Interviewer: What is the target?

Designer: TonB from Erythrobacteraceae, possibly just one domain of it. TonB proteins relay energy to transporters in the bacterial outer membrane.

Interviewer: The binder is a nanobody, numbered sequentially rather than by an antibody scheme.

The target sequence is VPSGAMNCTVTLMRSAPLQRAPPPPPPSVPPTQAQPRNAAEWITTSDYRPSWVSREYTGTVTVSLNVGANGRVAGCNVTGGSAPQELKDASCRLIERRARFNAATRNGDDVAGTYTTSIRWQLPD

The starting binder is DVQLVESGGGSVQAGGSLRLSCAASGKTSRINAMGWFRQAPGKEREGVAAGLTWDPNTYYADSVKGRFTVSLDNAENTVYLQMNSLKPEDTALYYCAAARGISSDADLFGSFKYWGQGTQVTVSS

Folding the sequences together gives this model.
């Protein structure tokens, strides 16, 4: 248990003659969240299919991403949004293929994490 | 084209406040984000604060969180930046910016393509 290691460190201190102050604790590495590397490339206007444009499909898609320790998307779940289903499905497929992340970290190590984002599909001019 | 006109810059003492505003005109339909960038002498331009026209969340650089507040008035195509507790390091040319088309909250600051001419903010100690 990590708290057990901290307690052991404290209990190893004793009053011994001429000892210096105990060494400072090792620096901790704060955890970090997954951060996208290439979000502008995930979905672009070239991804509108012509039938979607002609039907004026627009709206928002909110997704929850499972980001692996390798910075790749391991899963994509639509959690909301006003867009038609075809845009929701396309958003996840495009993000799963294209997104790259700096992975979340814990104690300096890359770990799996989650990332939530929203996309607005808006007709090209 | 979208034209952006900033106002509200000026000189203040450290600890003071300023409120910037920026109105968009021209092809303002499909603006999906508005925000603020700044460039101090000898530094690269950096994103400061932004919001989406389709989502109420707002986004801030770490250096300004808690001191600056961005707000959007979609009916007037106008973005504001309330700057409180100003510091000399906030001295910079502040640019209004806007984005149109497909957008995502994952790459908000990278999506801006329309720029104002800038308004100077000077904070003296």
């Amino acid at each position: 248990v990590p708290s057990g290691a901290m307690n052991c460190t404290v209990t190893l201190m004793r009053s011994a003659p001429l000892q210096r102050a105990p060494p400072p604790p090792p620096p901790s590495v704060p955890p970090t969240q997954a951060q996208p590397r290439n979000a502008a490339e995930w979905i672009t206007t070239s991804d509108y299919r012509p039938s979607w444009v002609s039907r004026e499909y627009t709206g928002t898609v909110t997704v929850s991403l499972n980001v692996g320790a390798n910075g790749r998307v391991a899963g994509c779940n639509v959690t909301g949004g006003s867009a038609p289903q075809e845009l929701k499905d396309a958003s996840c497929r495009l993000i799963e293929r294209r997104a790259r992340f700096n992975a979340a970290t814990r104690n300096g190590d890359d770990v799996a994490g989650t990332y939530t984002t929203s996309i607005r599909w808006q007709l090209p001019d | 084209d979208v034209q952006l006109v900033e106002s509200g810059g000026g000189s203040v003492q450290a600890g003071g406040s300023l409120r910037l505003s920026c109105a968009a005109s021209g092809k303002t339909s499909r603006i999906n984000a508005m925000g603020w960038f700044r460039q101090a002498p000898g530094k690269e331009r950096e994103g400061v604060a932004a919001g989406l026209t389709w989502d109420p969340n707002t986004y801030y650089a770490d250096s300004v969180k808690g001191r600056f507040t961005v707000s959007l008035d979609n009916a007037e195509n106008t973005v504001y930046l309330q700057m409180n507790s100003l510091k000399p390091e906030d001295t910079a040319l502040y640019y209004c910016a806007a984005a149109r088309g497909i957008s995502s909250d994952a790459d908000l600051f990278g999506s801006f393509k329309y720029w104002g001419q800038g308004t100077q903010v000077t904070v003296s100690s």

Where is the site?

Designer: It spans the target's strand from Y115 to W121, the tail out to D125, and a helical region around W42. All structures here are computed, as is every verdict on whether binding rises, falls or holds. Each mutant is compared with the parent, the best design so far.

Interviewer: What is the expected affinity change for S103->R/S104->N/D107->E?

Designer: A large decrease, with no reliable pose. In the parent's CDR3, S103 pairs backbones with target R120, S104 hydrogen-bonds to T117 and S118, and D107 rests on A39 and A40. Arginine beside target R120 may be repelled, but any of the substitutions could be responsible.

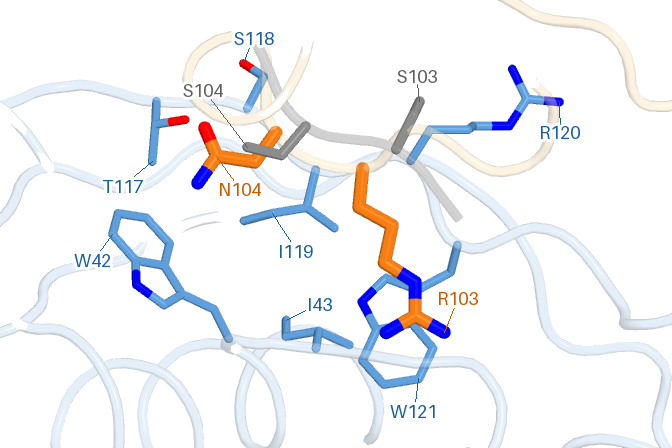
S103->R and S104->N overlaid on the parent's pose near target T117 to W121, with old side chains gray, new ones orange and target residues blue. Each close-up shows one of several predicted models, with close polar atoms joined by dashes; the description keeps to bonds found in a majority of the models.

Interviewer: Will W54->F/S104->V/D105->T let the binder engage the target more strongly?

Designer: No, far less strongly, the prediction says, and placement becomes uncertain. The parent's W54, in CDR2, lies against target T60 and S118 to R120, while S104 and D105 hydrogen-bond to T117 and S118. Valine lacks serine's hydroxyl and threonine lacks aspartate's charge, which may disturb that network.

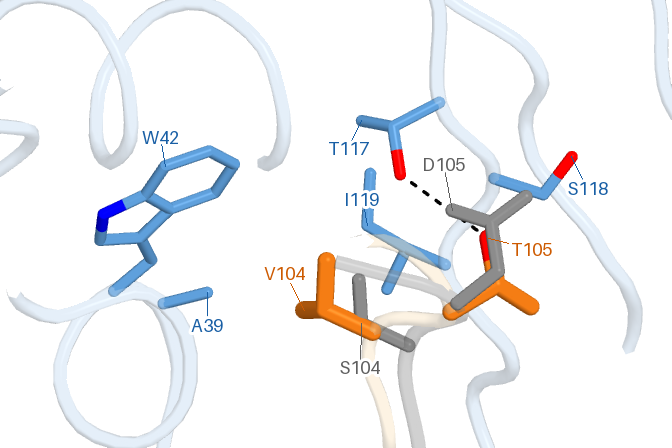
D105->T and S104->V near target W42, T117 and S118.

Interviewer: For binding, is R30->S/I102->V an upgrade or a downgrade?

Designer: A steep predicted downgrade, without a trustworthy pose. The parent's R30, in CDR1, touches target Q122 and L123 and forms a salt bridge with D125. Its I102 nestles among target I43, T44, T45, Y48 and W121. Both replacements are shorter and may fall short of those partners.

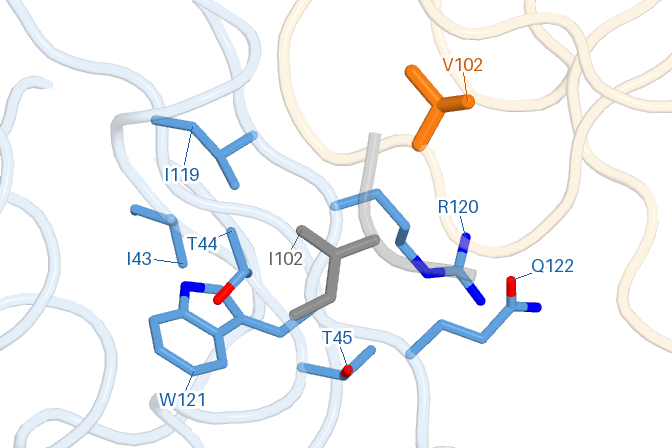
I102->V overlaid on the parent's pose near target I43, T45 and W121.

Interviewer: Is R30->H/I102->V expected to increase affinity?

Designer: No; a large decrease is expected, again with no settled pose. Histidine, mostly uncharged, is a poor substitute in a salt bridge with target D125. The shared valine suggests that binder position 102 needs isoleucine's extra carbon, though it never appears alone.

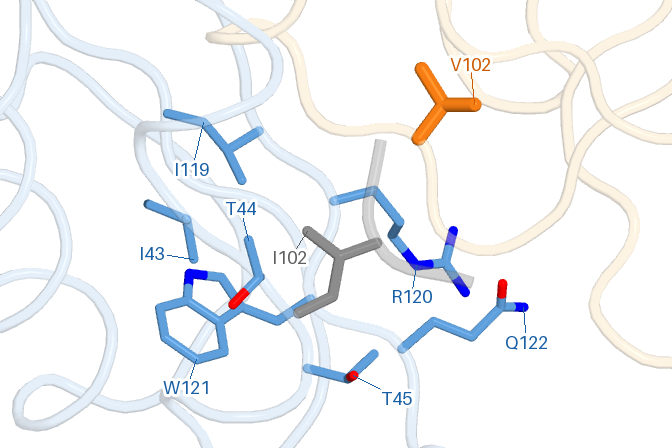
I102->V on the parent's pose, with target T44, I119 and W121.

Interviewer: What change does the model expect from A106->T/D107->M?

Designer: A large drop, and it cannot place the binder confidently. The parent's small A106 fits against target W42 and Y115, and D107 hydrogen-bonds to the backbone of A40. Threonine may crowd the aromatic rings, and methionine's side chain is ill suited to that bond.

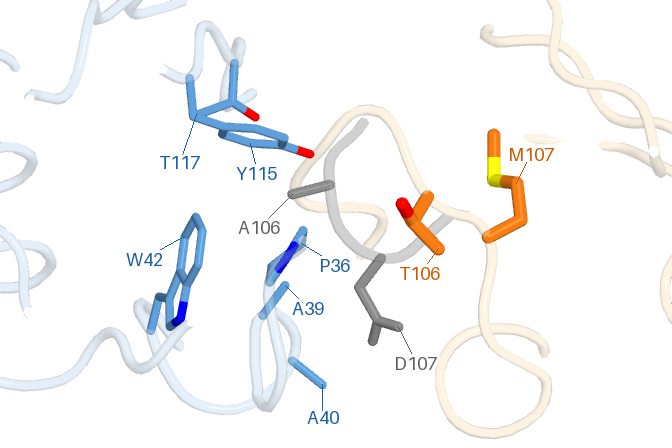
A106->T and D107->M overlaid on the parent's pose near target A40, W42 and Y115.

Interviewer: Will N32->Y/D105->N make the binder hold on more tightly?

Designer: No, much more weakly by prediction, with no dependable pose. Binder N32 in CDR1 only grazes target Q122, whereas D105 bonds to T117 and S118. Tyrosine's bulk could interfere, or asparagine could accept those hydrogen bonds less well.

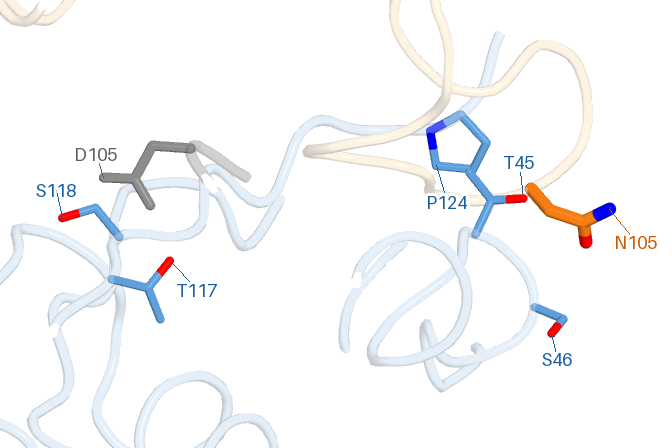
D105->N overlaid on the parent's pose near target T117 and S118.

Interviewer: Is W54->G/R100->K a step up or down?

Designer: Neither; a sideways move in predicted binding, so the parent stays. Glycine gives up the tryptophan's contacts with target T60 and the strand. In CDR3, K100 keeps the salt bridge to target D125 and also packs against it, although binder R30 loses its own bridge. Binder T53 gains a backbone hydrogen bond to target R120, and N32 settles against Q122, so gains may offset losses.

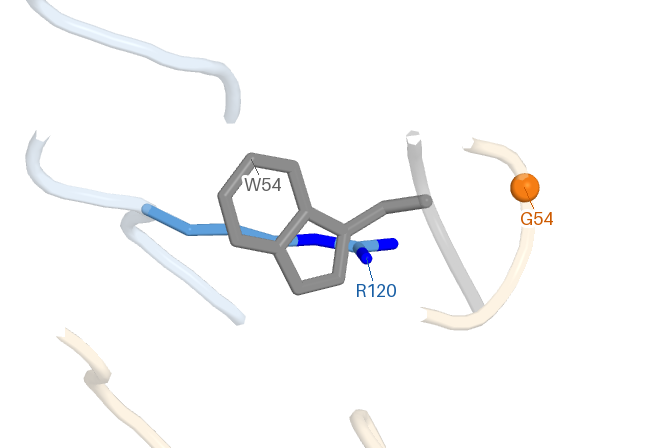
W54->G beside target R120, with the parent overlaid on the mutant's pose.

Interviewer: Should R30->L/G101->N/S104->E raise affinity?

Designer: No; a sharp fall is expected, and no convincing pose emerges. Leucine cannot form R30's salt bridge to target D125. Binder G101, whose backbone bonds to target Q122, may lack room for a side chain, and glutamate at 104 would put a charge near the target's nonpolar W42 and I119.

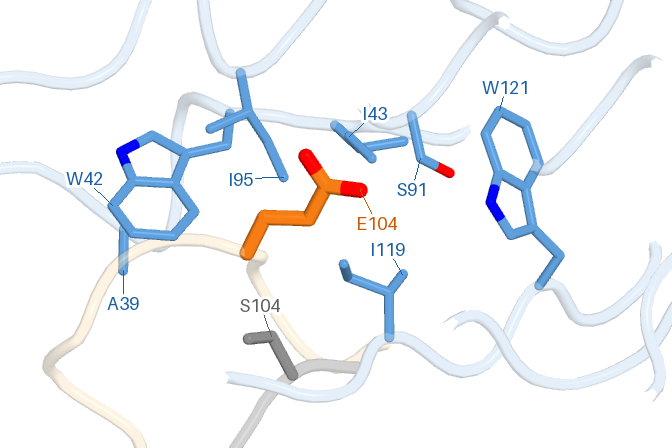
S104->E overlaid on the parent's pose near target W42, I43 and I119.

Interviewer: What is the expected affinity change for R30->K/S103->R?

Designer: A large decrease, with the pose unresolved. Lysine keeps the charge that R30 offers target D125, so suspicion falls on arginine at binder position 103, again beside target R120. That remains an inference.

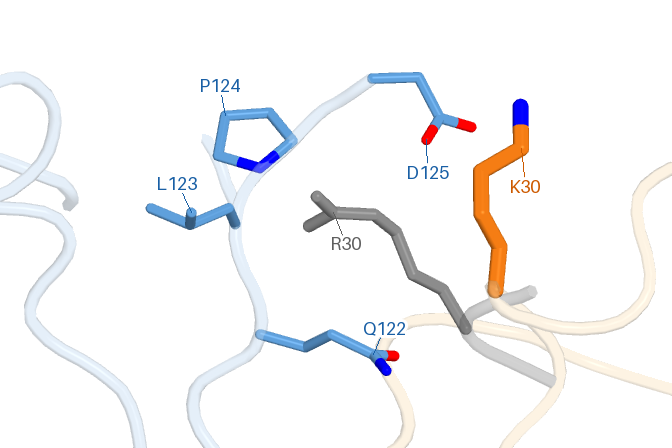
R30->K overlaid on the parent's pose near target Q122 to D125.

Interviewer: Will R100->K/S103->W/S104->I let the binder engage more strongly?

Designer: Yes, more strongly in the prediction, and this becomes the parent. I104 trades serine's hydrogen bonds for packing against target W42, I43 and I119, plausibly burying a greasy patch. W103 keeps the backbone pairing with target R120, and K100 both bridges to and packs on D125. Binder A106 gains a backbone bond to target T117, while R30 loses its salt bridge. Isoleucine is the tempting explanation, but it is not isolated, and valine there belonged to a much poorer mutant.

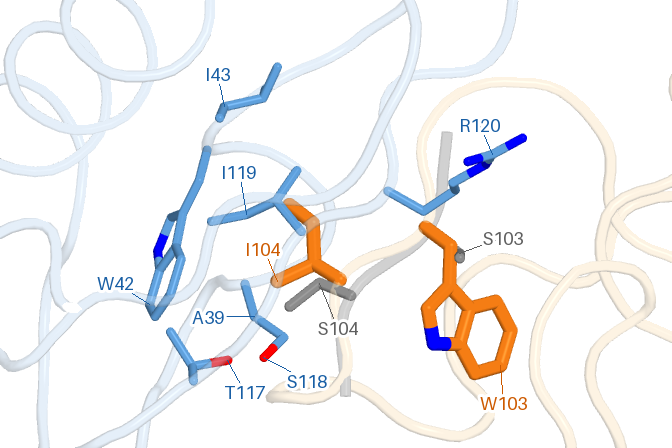
S104->I and S103->W near target W42, I43, I119 and R120.

Interviewer: Is I104->S/A106->D an upgrade or a downgrade?

Designer: A major predicted downgrade, lacking a reliable pose. Serine gives up the new nonpolar packing, and aspartate brings a charge to where alanine meets target W42 and Y115. The starting design docks with S104, so the aspartate is the likelier cause of the lost pose.

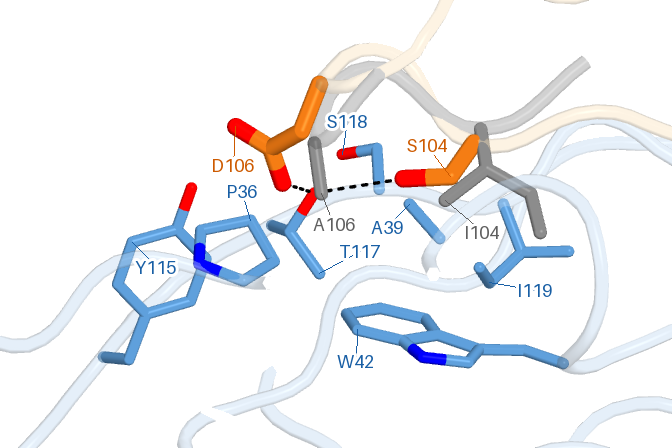
A106->D and I104->S near target W42, Y115 and I119.

Interviewer: Is K100->R/I102->L expected to increase affinity?

Designer: No; a large decrease is expected. R100 still bridges to target D125 but no longer packs on it. L102 keeps target I43 and W121 while losing T44, T45 and Y48, and new CDR1 contacts with Q122 do not compensate. Leucine is isoleucine's size but branches farther out, so shape seems to matter here.

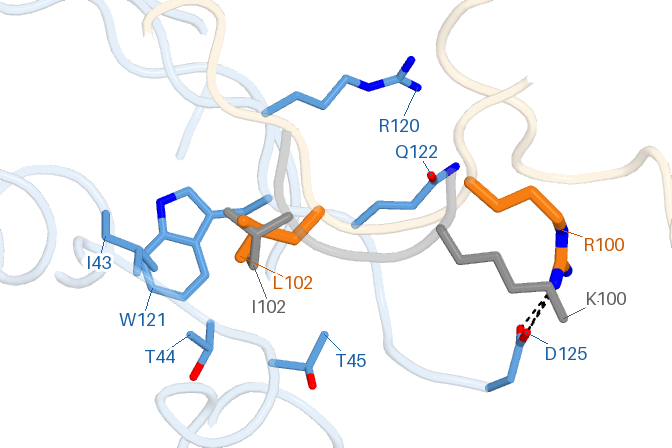
I102->L and K100->R near target I43, T45, W121 and D125.

Interviewer: How is affinity expected to change with W103->I/A106->E?

Designer: It decreases. I103 keeps the backbone pairing and adds packing on target R120. E106 touches target Y115 and T117 but loses alanine's contact with W42. Binder D105 also lets go of target T117, and I102 of T45, suggesting that the larger, charged residue at 106 unsettles the loop.

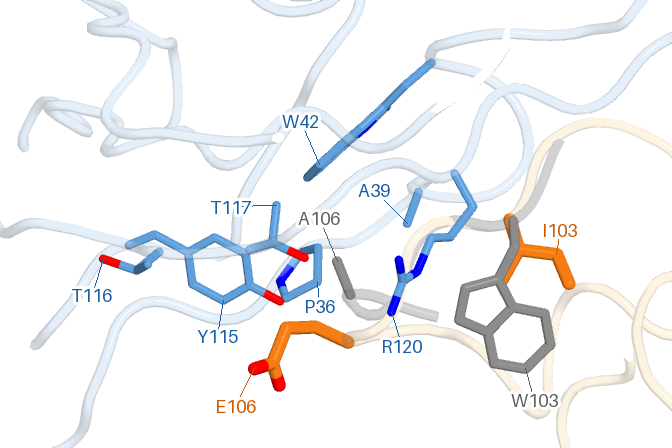
A106->E and W103->I near target W42, Y115, T117 and R120.

Interviewer: Will W103->L/D105->E strengthen the binder's grip?

Designer: Yes, a stronger grip is predicted, and both substitutions carry forward. L103 pairs backbones with target R120 just as tryptophan does, so the ring looks dispensable. The longer E105 keeps the hydrogen bonds to target T117 and the S118 backbone and now reaches the S118 side chain too. Binder I104 adds contact with target A39, and A106 with T117, though I102 slips off T45. Neither substitution can claim the gain alone.

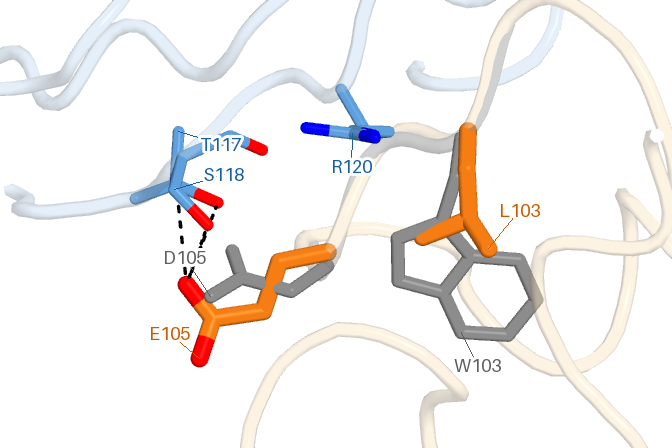
D105->E and W103->L near target T117, S118 and R120.

Interviewer: For binding, is R30->Q/N32->I an upgrade or a downgrade?

Designer: A predicted upgrade, making it the new parent. R30 packs on target Q122 and L123 and bonds to the P124 backbone; Q30 instead hydrogen-bonds to Q122 and leans on D125. Where N32 only brushes target R120 and Q122, I32 packs against both, probably using their nonpolar stems. Binder G101 now pairs backbones with target Q122 and I102 regains T45, while E105 loses its bond to T117. Evidently position 30 can do without a positive charge in this setting.

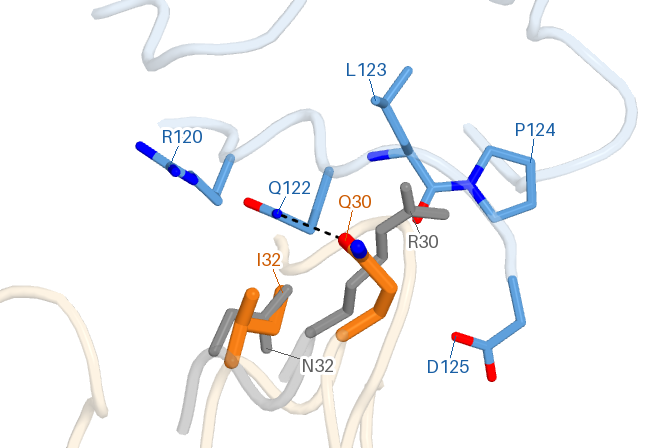
R30->Q and N32->I near target R120, Q122 and D125.

Interviewer: Is I102->T/L103->R expected to increase affinity?

Designer: No; a steep decline is expected, with no credible pose. Threonine puts a smaller, polar side chain into the pocket by target I43, Y48 and W121, and arginine again sits beside target R120. Both echo earlier setbacks, so the blame cannot be divided.

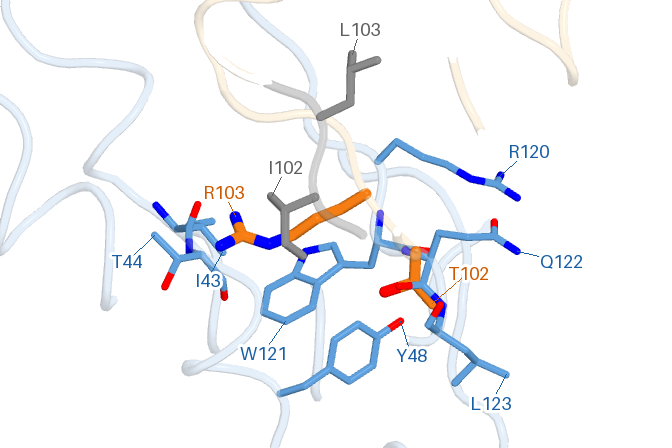
I102->T and L103->R overlaid on the parent's pose near target I43, Y48, R120 and W121.

Interviewer: What is the expected affinity change for E105->I/A106->P?

Designer: A large decrease, although a pose remains. I105 keeps the backbone pairing with target S118 but loses glutamate's other bonds to it. P106 touches target P36 and Y115 and leaves W42. Proline has no backbone NH, which may explain why its position loses the hydrogen bond to target T117, though I105 picks one up.

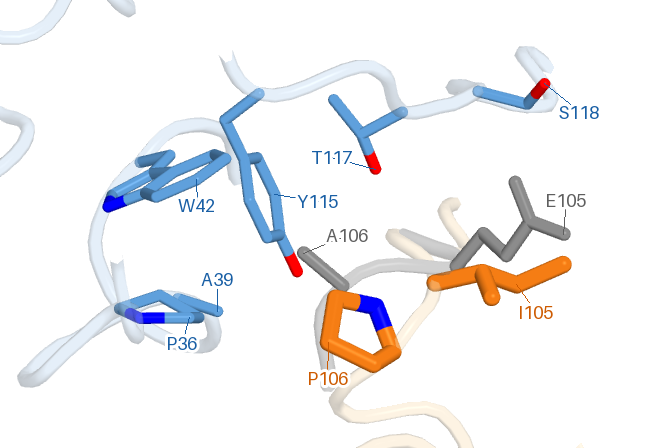
A106->P and E105->I near target P36, W42, Y115 and S118.

Interviewer: Which design comes out best overall?

Designer: The one carrying R30->Q/N32->I/R100->K/S103->L/S104->I/D105->E. It is predicted to bind far better than the start, with a confidently modelled interface.

Its sequence is DVQLVESGGGSVQAGGSLRLSCAASGKTSQIIAMGWFRQAPGKEREGVAAGLTWDPNTYYADSVKGRFTVSLDNAENTVYLQMNSLKPEDTALYYCAAAKGILIEADLFGSFKYWGQGTQVTVSS

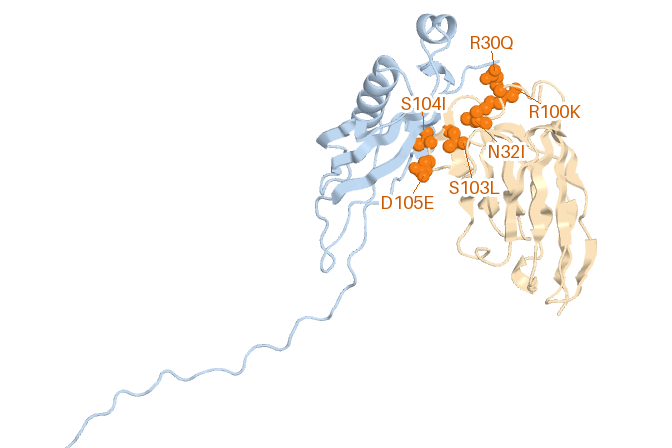
The final complex, with the target pale blue, the binder pale orange and side chains that differ from the start as orange spheres.

Interviewer: What does this target want from a binder?

Designer: The predictions favor a CDR3 that runs along the target's strand, with backbone bonds from binder G101, L103, E105 and A106 to target Q122, R120, S118 and T117. For side chains, they favor isoleucine at 102 in the pocket by target I43, Y48 and W121, and isoleucine at 104 against W42 and I119. Position 105 suits an acidic hydrogen-bond acceptor, 106 a small alanine, and 103 an uncharged residue such as leucine.

Around that core, they favor lysine at binder position 100 for target D125, with glutamine at 30 and isoleucine at 32 flanking Q122. Binder W54 and D107 stay in contact, though W54 looks less essential.

They disfavor arginine at 103, valine, leucine or threonine at 102, loss of the acid at 105, and anything larger than alanine at 106. Every mutant combines substitutions, so these preferences are inferred from recurring patterns and contacts.